Biochemist: The target is a DUF4031 domain-containing protein from an unclassified Gemmatimonadota bacterium, or perhaps one domain of it: MRFALNGGVWLHRHKIDDEPMVHLVSSDKEKLLALGRTLGFQARWLQYKPLKDPDTGIRVPAWHWDVLGEKLRLLEPT

The starting binder is a nanobody, numbered sequentially rather than by an antibody scheme: DVQLVESGGGLVQPGGSLRLSCAASESISSLIQMAWYRQGPGEQRELVAVILGPSFTDYADSVKGRFTISRDNAKNMVYLLMSNLRPEDTAVYYCNRDEAEPWGQGTQVTVSS

The two are predicted to dock like this:
Amino acid sequence: MRFALNGGVWLHRHKIDDEPMVHLVSSDKEKLLALGRTLGFQARWLQYKPLKDPDTGIRVPAWHWDVLGEKLRLLEPT
Amino acid sequence: DVQLVESGGGLVQPGGSLRLSCAASESISSLIQMAWYRQGPGEQRELVAVILGPSFTDYADSVKGRFTISRDNAKNMVYLLMSNLRPEDTAVYYCNRDEAEPWGQGTQVTVSS
């Protein structure tokens, strides 16, 4: 998560009702938009959610993509 | 449970290169995210490189342009190619997938003249 606070793209795994889901998270909006374009995401799907710095407690602007269902295959390594 | 073993560290002079390896005990083809971390003397462990999926990579600003992360799923390997090494790159380097315990022993990189 600290990587995302500093403008890196970080994958965070979730489950919603036992369905796998990932967030691609960063404080660098433009980097996420660029990644989203290569994956075929529409810019309007990008979600805003500040991240809390665990050392200071300060919230930093951040964004994420919600990736679930068939779109998870776009992230598979092979 | 994926066991990860780091290797390839050593002593190099400033400006030198090293290639670190991370061997996995089982297939990494289903692991979307793999990453390299480092911990210098008296410092917190920090992420230096991440690979997401087949080809998306990202780096900490301190190593951008000098380090390259890659993966070979057929060999269950993740690599970190380090170039133009500096004394501040001296650290124990670890690989991990999600900052999950347990961490491996790591591999020591020492950059000194």

Where does it sit?

Structural biologist: On the target's strand residues Trp10, Leu11, Arg13, Val22 and Leu24, helix residues including Phe3, Lys31, Leu35 and Leu75, and loops around Val9 and Pro77. All structures and outcomes here are computed predictions, with no affinity measured. Each variant is compared with the parent, the best design so far.

Biochemist: Take isoleucine in place of Phe56, a CDR2 residue lying against the target's Val9 and Leu35.

Structural biologist: Predicted affinity is about the same, so the parent stays. Isoleucine keeps Leu35 but loses Val9, suggesting the ring is dispensable.

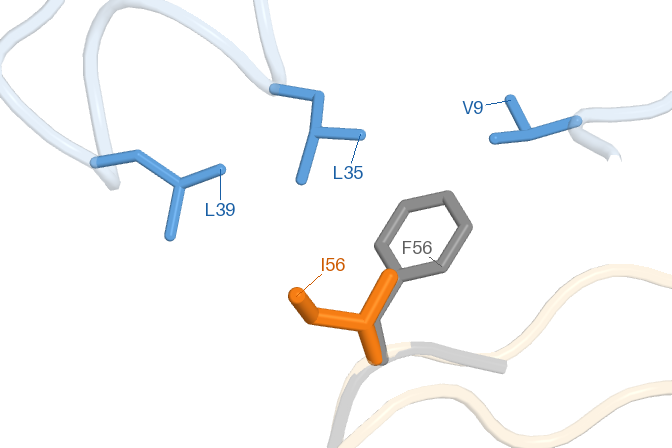
Isoleucine in place of Phe56 near Val9, Leu35 and Leu39, with the old side chain gray, the new one orange and target residues blue. These views use one predicted model apiece and draw its polar contacts as dashes; some don't hold up in repeat predictions, and the text doesn't count them.

Biochemist: Gln33 in CDR1 contacts the target's Trp10 and Leu11 and hydrogen-bonds to the Leu11 backbone. What about glutamate in its place?

Structural biologist: Predicted affinity is far lower, and the variant cannot be placed reliably. Glutamate has a similar shape, but it loses the amide's hydrogen-bond donor and probably puts a charge somewhere sheltered from water.

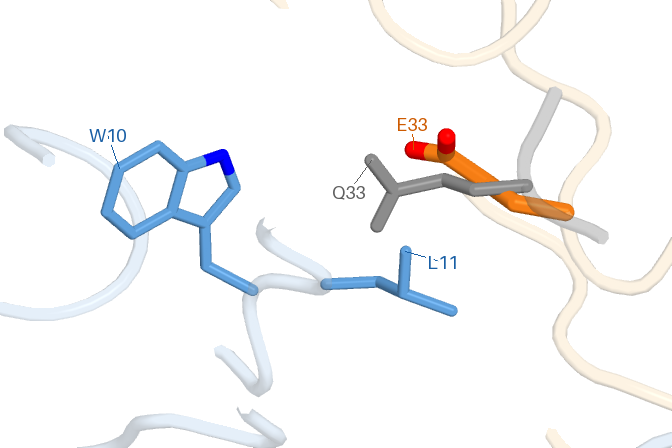
Glutamate in place of Gln33, with the target's Trp10 and Leu11.

Biochemist: And asparagine in place of Pro54, which in CDR2 only grazes the target's Leu75, Glu76 and Pro77?

Structural biologist: There is no real change in predicted affinity, and proline stays. Asparagine rests against Pro77 and the binder's Ile32 reaches Glu76, apparently to little effect.

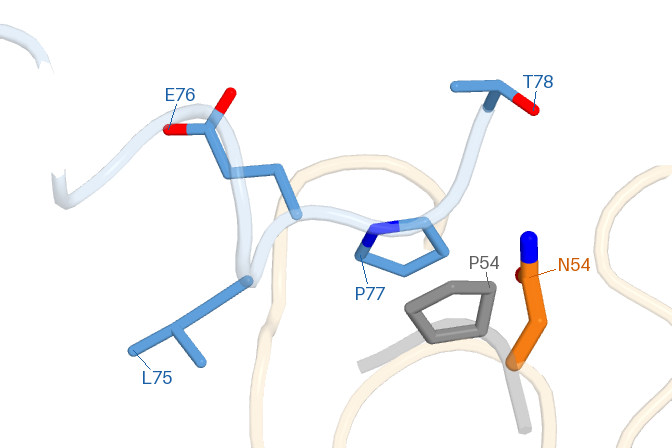
Asparagine in place of Pro54, beside target residues Leu75 to Thr78.

Biochemist: Leu52 in CDR2 touches the target's Val9 and Leu11. Suppose we have isoleucine in its place.

Structural biologist: Predicted affinity is higher, and this becomes the parent. Isoleucine keeps both neighbors and adds Trp10 and Leu24. Branching nearer the backbone may suit this hydrophobic patch better.

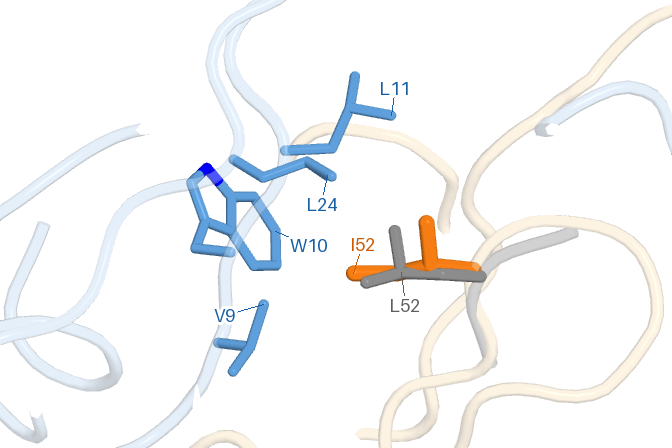
Isoleucine in place of Leu52, with the target's Val9, Trp10, Leu11 and Leu24.

Biochemist: What about phenylalanine in place of that Ile52, against the same patch?

Structural biologist: That gives far lower predicted affinity and no dependable model of the complex. The ring is hydrophobic but probably too bulky for the space.

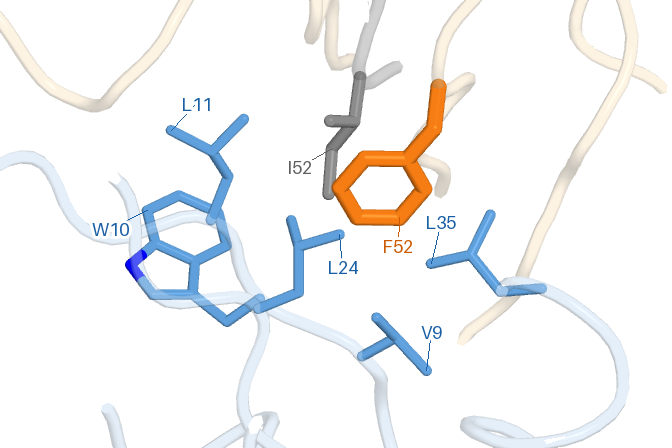
Phenylalanine in place of Ile52, among target residues including Val9, Leu11 and Leu24.

Biochemist: How does leucine fare in place of Gln33, the hydrogen-bond partner of the target's Leu11?

Structural biologist: Predicted affinity is lower. Leucine still touches Trp10 and Leu11, but its side chain cannot hydrogen-bond, and the binder's Ile52 loses Leu11 and Leu24. The bond may help seat the neighboring loop.

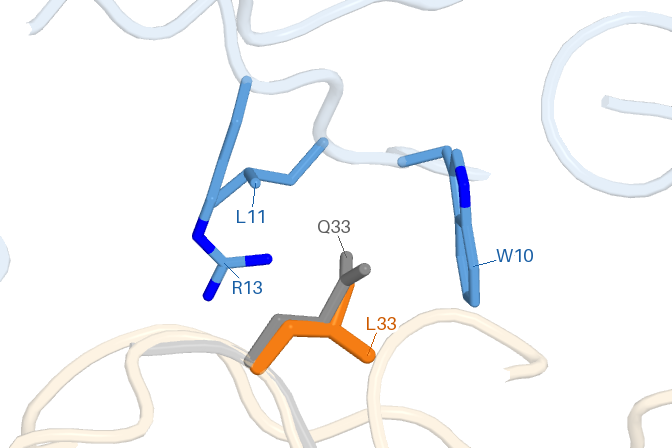
Leucine in place of Gln33, with the target's Trp10, Leu11 and Arg13.

Biochemist: Next door, Ile32 meets the target's Leu11 and Leu75. What does phenylalanine do in its place?

Structural biologist: Predicted affinity is higher, making this the parent. The ring also reaches Val22, Leu72 and Glu76, while the binder's Asn73 meets Pro77. It seems to fill a largely hydrophobic space that isoleucine only partly occupies.

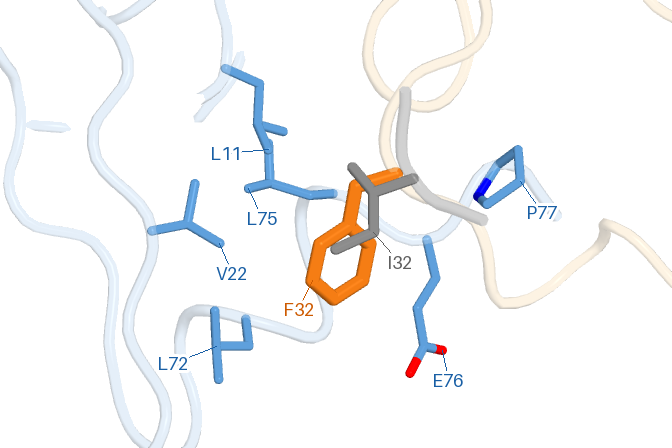
Phenylalanine in place of Ile32, with target residues including Leu11, Val22, Leu72 and Leu75.

Biochemist: Consider phenylalanine in place of Gln33, by the target's Trp10 and Leu11, together with tryptophan in place of Tyr59, which brushes its Phe3.

Structural biologist: The pair has far lower predicted affinity. Trp59 stays marginal, and Phe33 keeps glutamine's neighbors without the hydrogen bond. The binder's Ile52 loses Trp10 and Leu11, and its Phe32 loses Glu76. I suspect position 33, but the replacements aren't separated.

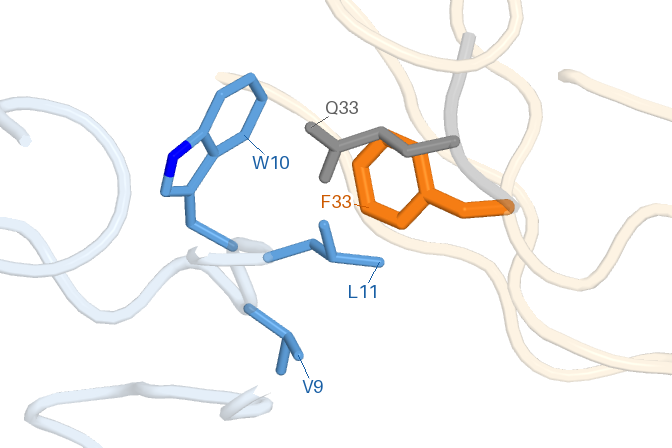
Phenylalanine in place of Gln33, with the target's Val9, Trp10 and Leu11.

Biochemist: Another pair has alanine in place of Leu31, a CDR1 residue just skimming the target's Pro77, and leucine in place of Val50, a CDR2 residue against its Phe3.

Structural biologist: Predicted affinity is higher, and both pass into the parent. Ala31 remains peripheral. Leu50 spans Phe3 and Trp10, while the binder's Ile52 gives up Trp10. The longer reach across those aromatics could explain the gain, though neither replacement is seen alone.

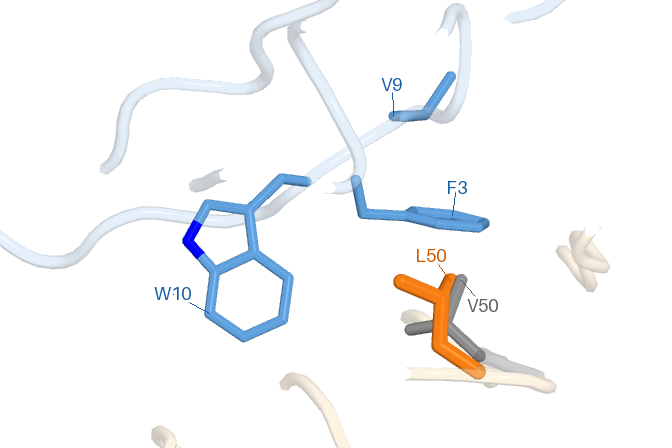
Leucine in place of Val50, with the target's Phe3, Val9 and Trp10.

Biochemist: Arg97 in CDR3 sits near the target's Arg13, a like charge. What about proline in its place?

Structural biologist: Predicted affinity holds about level, so arginine stays. Proline removes the charge and scarcely contacts Trp10. Either the repulsion is minor, or proline's own costs offset the relief.

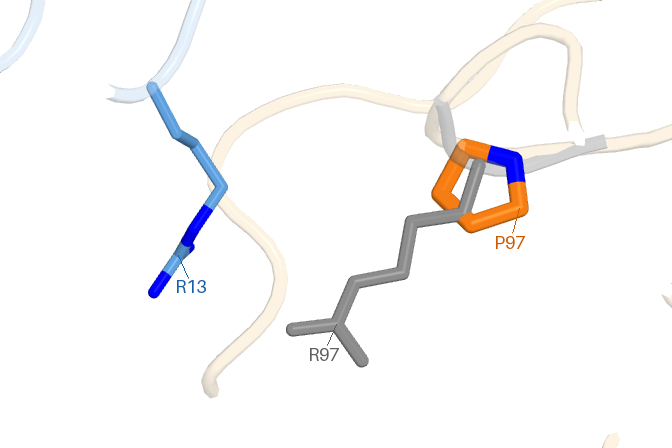
Proline in place of Arg97, with the target's Arg13.

Biochemist: And arginine in place of Phe32, whose ring touches the target's Leu11, Val22, Leu72, Leu75 and Glu76?

Structural biologist: Predicted affinity is much the same, and the parent stands. Arginine loses Val22, but lies along the leucines and forms a salt bridge with Glu76, which may compensate.

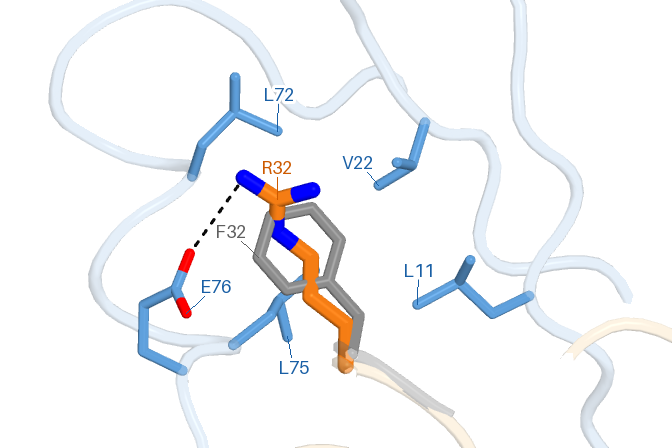
Arginine in place of Phe32, with the target's Leu11, Val22, Leu72, Leu75 and Glu76.

Biochemist: Ile52 now rests on the target's Leu11 and Leu24. What if we go back to leucine in its place?

Structural biologist: Predicted affinity is lower, in line with the earlier comparison. Leucine touches the same residues, so the contacts don't explain the difference. Finer details of shape may matter.

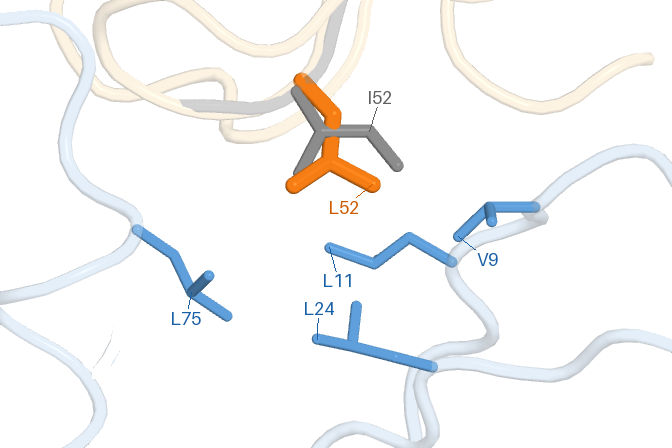
Leucine in place of Ile52, with the target's Val9, Leu11, Leu24 and Leu75.

Biochemist: Asp58 in CDR2 contacts the target's Phe3, hydrogen-bonds to its Val9 backbone and forms a salt bridge with its Lys31. How about proline in its place?

Structural biologist: Predicted affinity is far lower, with no trustworthy placement. Proline lacks both the carboxylate and a backbone NH, and may distort the binder's strand. Any of these could be responsible.

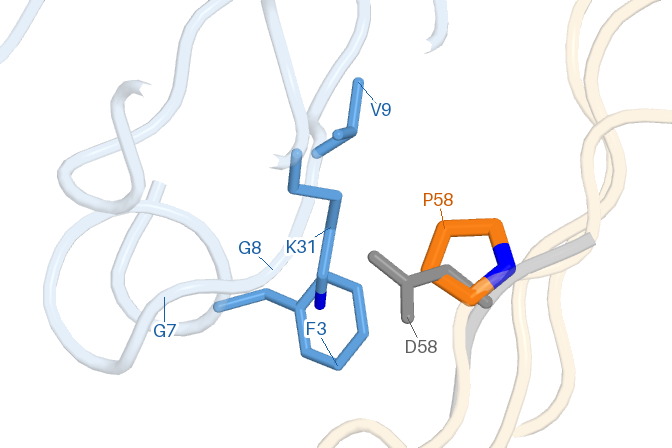
Proline in place of Asp58, laid onto the parent's pose near the target's Phe3, Val9 and Lys31.

Biochemist: What about tyrosine in place of Phe32, between the target's Leu11, Val22 and the helix carrying Leu75?

Structural biologist: Predicted affinity is essentially unchanged, so phenylalanine remains. Tyrosine makes the same contacts, and its hydroxyl seems to be tolerated without adding anything.

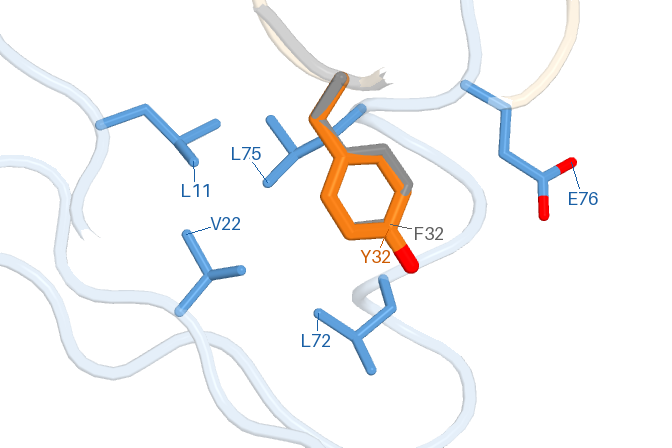
Tyrosine in place of Phe32, with the target's Leu11, Val22, Leu72, Leu75 and Glu76.

Biochemist: In this parent, Gln33 still bonds to the target's Leu11 backbone. How does leucine in its place do here?

Structural biologist: This time predicted affinity is far lower. Leucine touches Trp10 and Leu11, and the binder's Phe32 gains Arg13, but the hydrogen bond is gone again. Better packing nearby apparently cannot stand in for it.

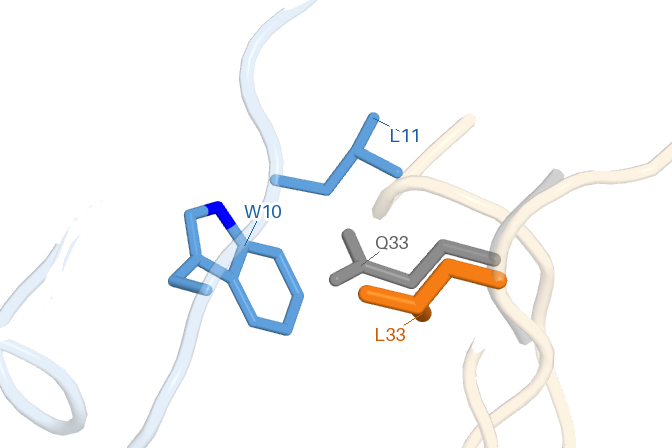
Leucine in place of Gln33, beside the target's Trp10 and Leu11.

Biochemist: And arginine in place of Ile52, against the target's Leu11 and Leu24?

Structural biologist: The result is far lower predicted affinity, and the binder's position is uncertain. A long, charged side chain probably finds neither room nor a partner among those leucines.

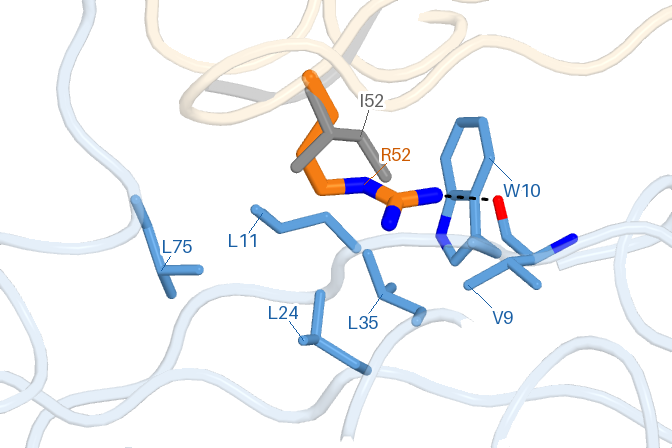
Arginine in place of Ile52, among target residues including Val9, Leu11 and Leu24.

Biochemist: Then take aspartate in place of Ile52, on those same leucines, with serine in place of Gly53, which lightly touches the target's Leu75, Glu76 and Pro77.

Structural biologist: Together they give far lower predicted affinity and no reliable complex. Burying a carboxylate would be costly, but losing glycine's flexibility could also strain the loop, so the blame can't be assigned.

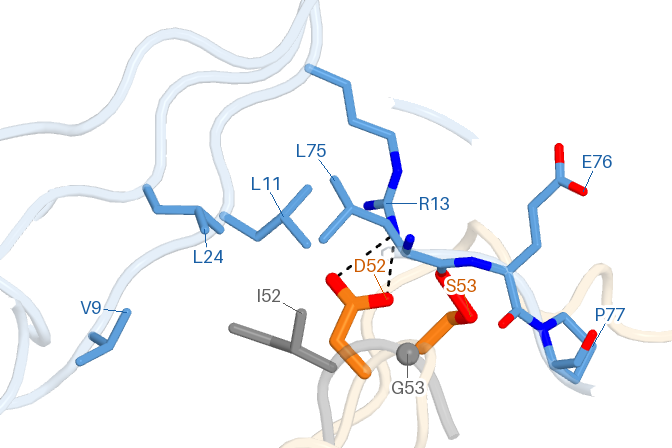
Aspartate in place of Ile52 and serine in place of Gly53, near the target's Leu11, Leu24 and Leu75 to Pro77.

Biochemist: Glu99 in CDR3 lies against the target's Trp10. What does aspartate do in its place?

Structural biologist: Predicted affinity is far lower. Aspartate still touches Trp10, but the binder's Gln33 and Leu47 lose it, and its Asp98 settles against Arg13. The charge is unchanged, so the shorter side chain may shift how the binder sits around the tryptophan.

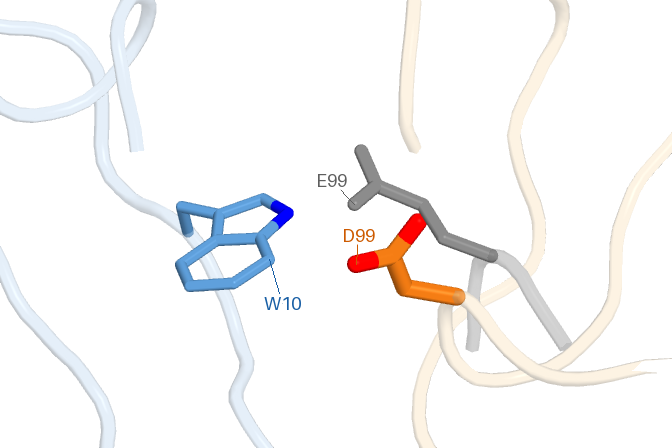
Aspartate in place of Glu99 near the target's Trp10, with the parent laid onto the variant's pose.

Biochemist: Which design is best overall?

Structural biologist: The one carrying Ala31, Phe32, Leu50 and Ile52. Its predicted affinity is far higher than the starting nanobody's, and its interface is modelled with confidence: DVQLVESGGGLVQPGGSLRLSCAASESISSAFQMAWYRQGPGEQRELVALIIGPSFTDYADSVKGRFTISRDNAKNMVYLLMSNLRPEDTAVYYCNRDEAEPWGQGTQVTVSS

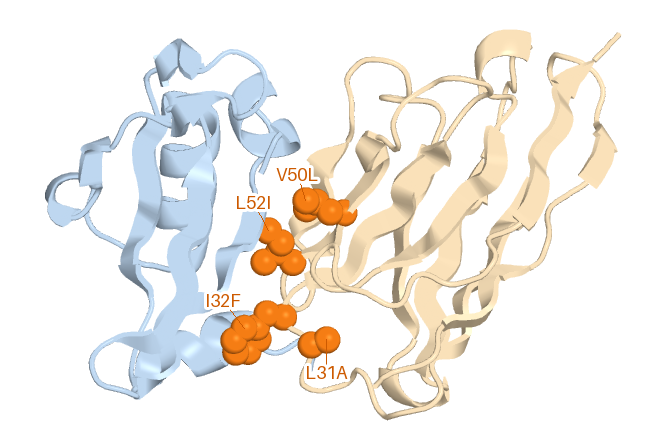
The final complex, with the target pale blue, the binder pale orange and side chains that differ from the start as orange spheres.

Biochemist: So what does this target want from a binder?

Structural biologist: The predictions favor close hydrophobic packing held by well-placed polar groups. Binder position 52 prefers isoleucine against the target's Leu11 and Leu24. Position 32 suits a large side chain reaching toward the target's Leu72 and Leu75, with phenylalanine, tyrosine and arginine comparable. The binder's Leu47 and Leu50 cover the target's Phe3 and Trp10, though Leu50's benefit is seen only alongside Ala31.

They also favor keeping the binder's Gln33 for its bond to the target's Leu11 backbone, Asp58 for its links to Val9 and Lys31, and Glu99 against Trp10. Positions 54, 56 and 97 each tolerate the replacement tried. The things to avoid are a ring or a charge at 52, an acidic or hydrophobic substitute at 33, proline at 58 and the shorter acid at 99.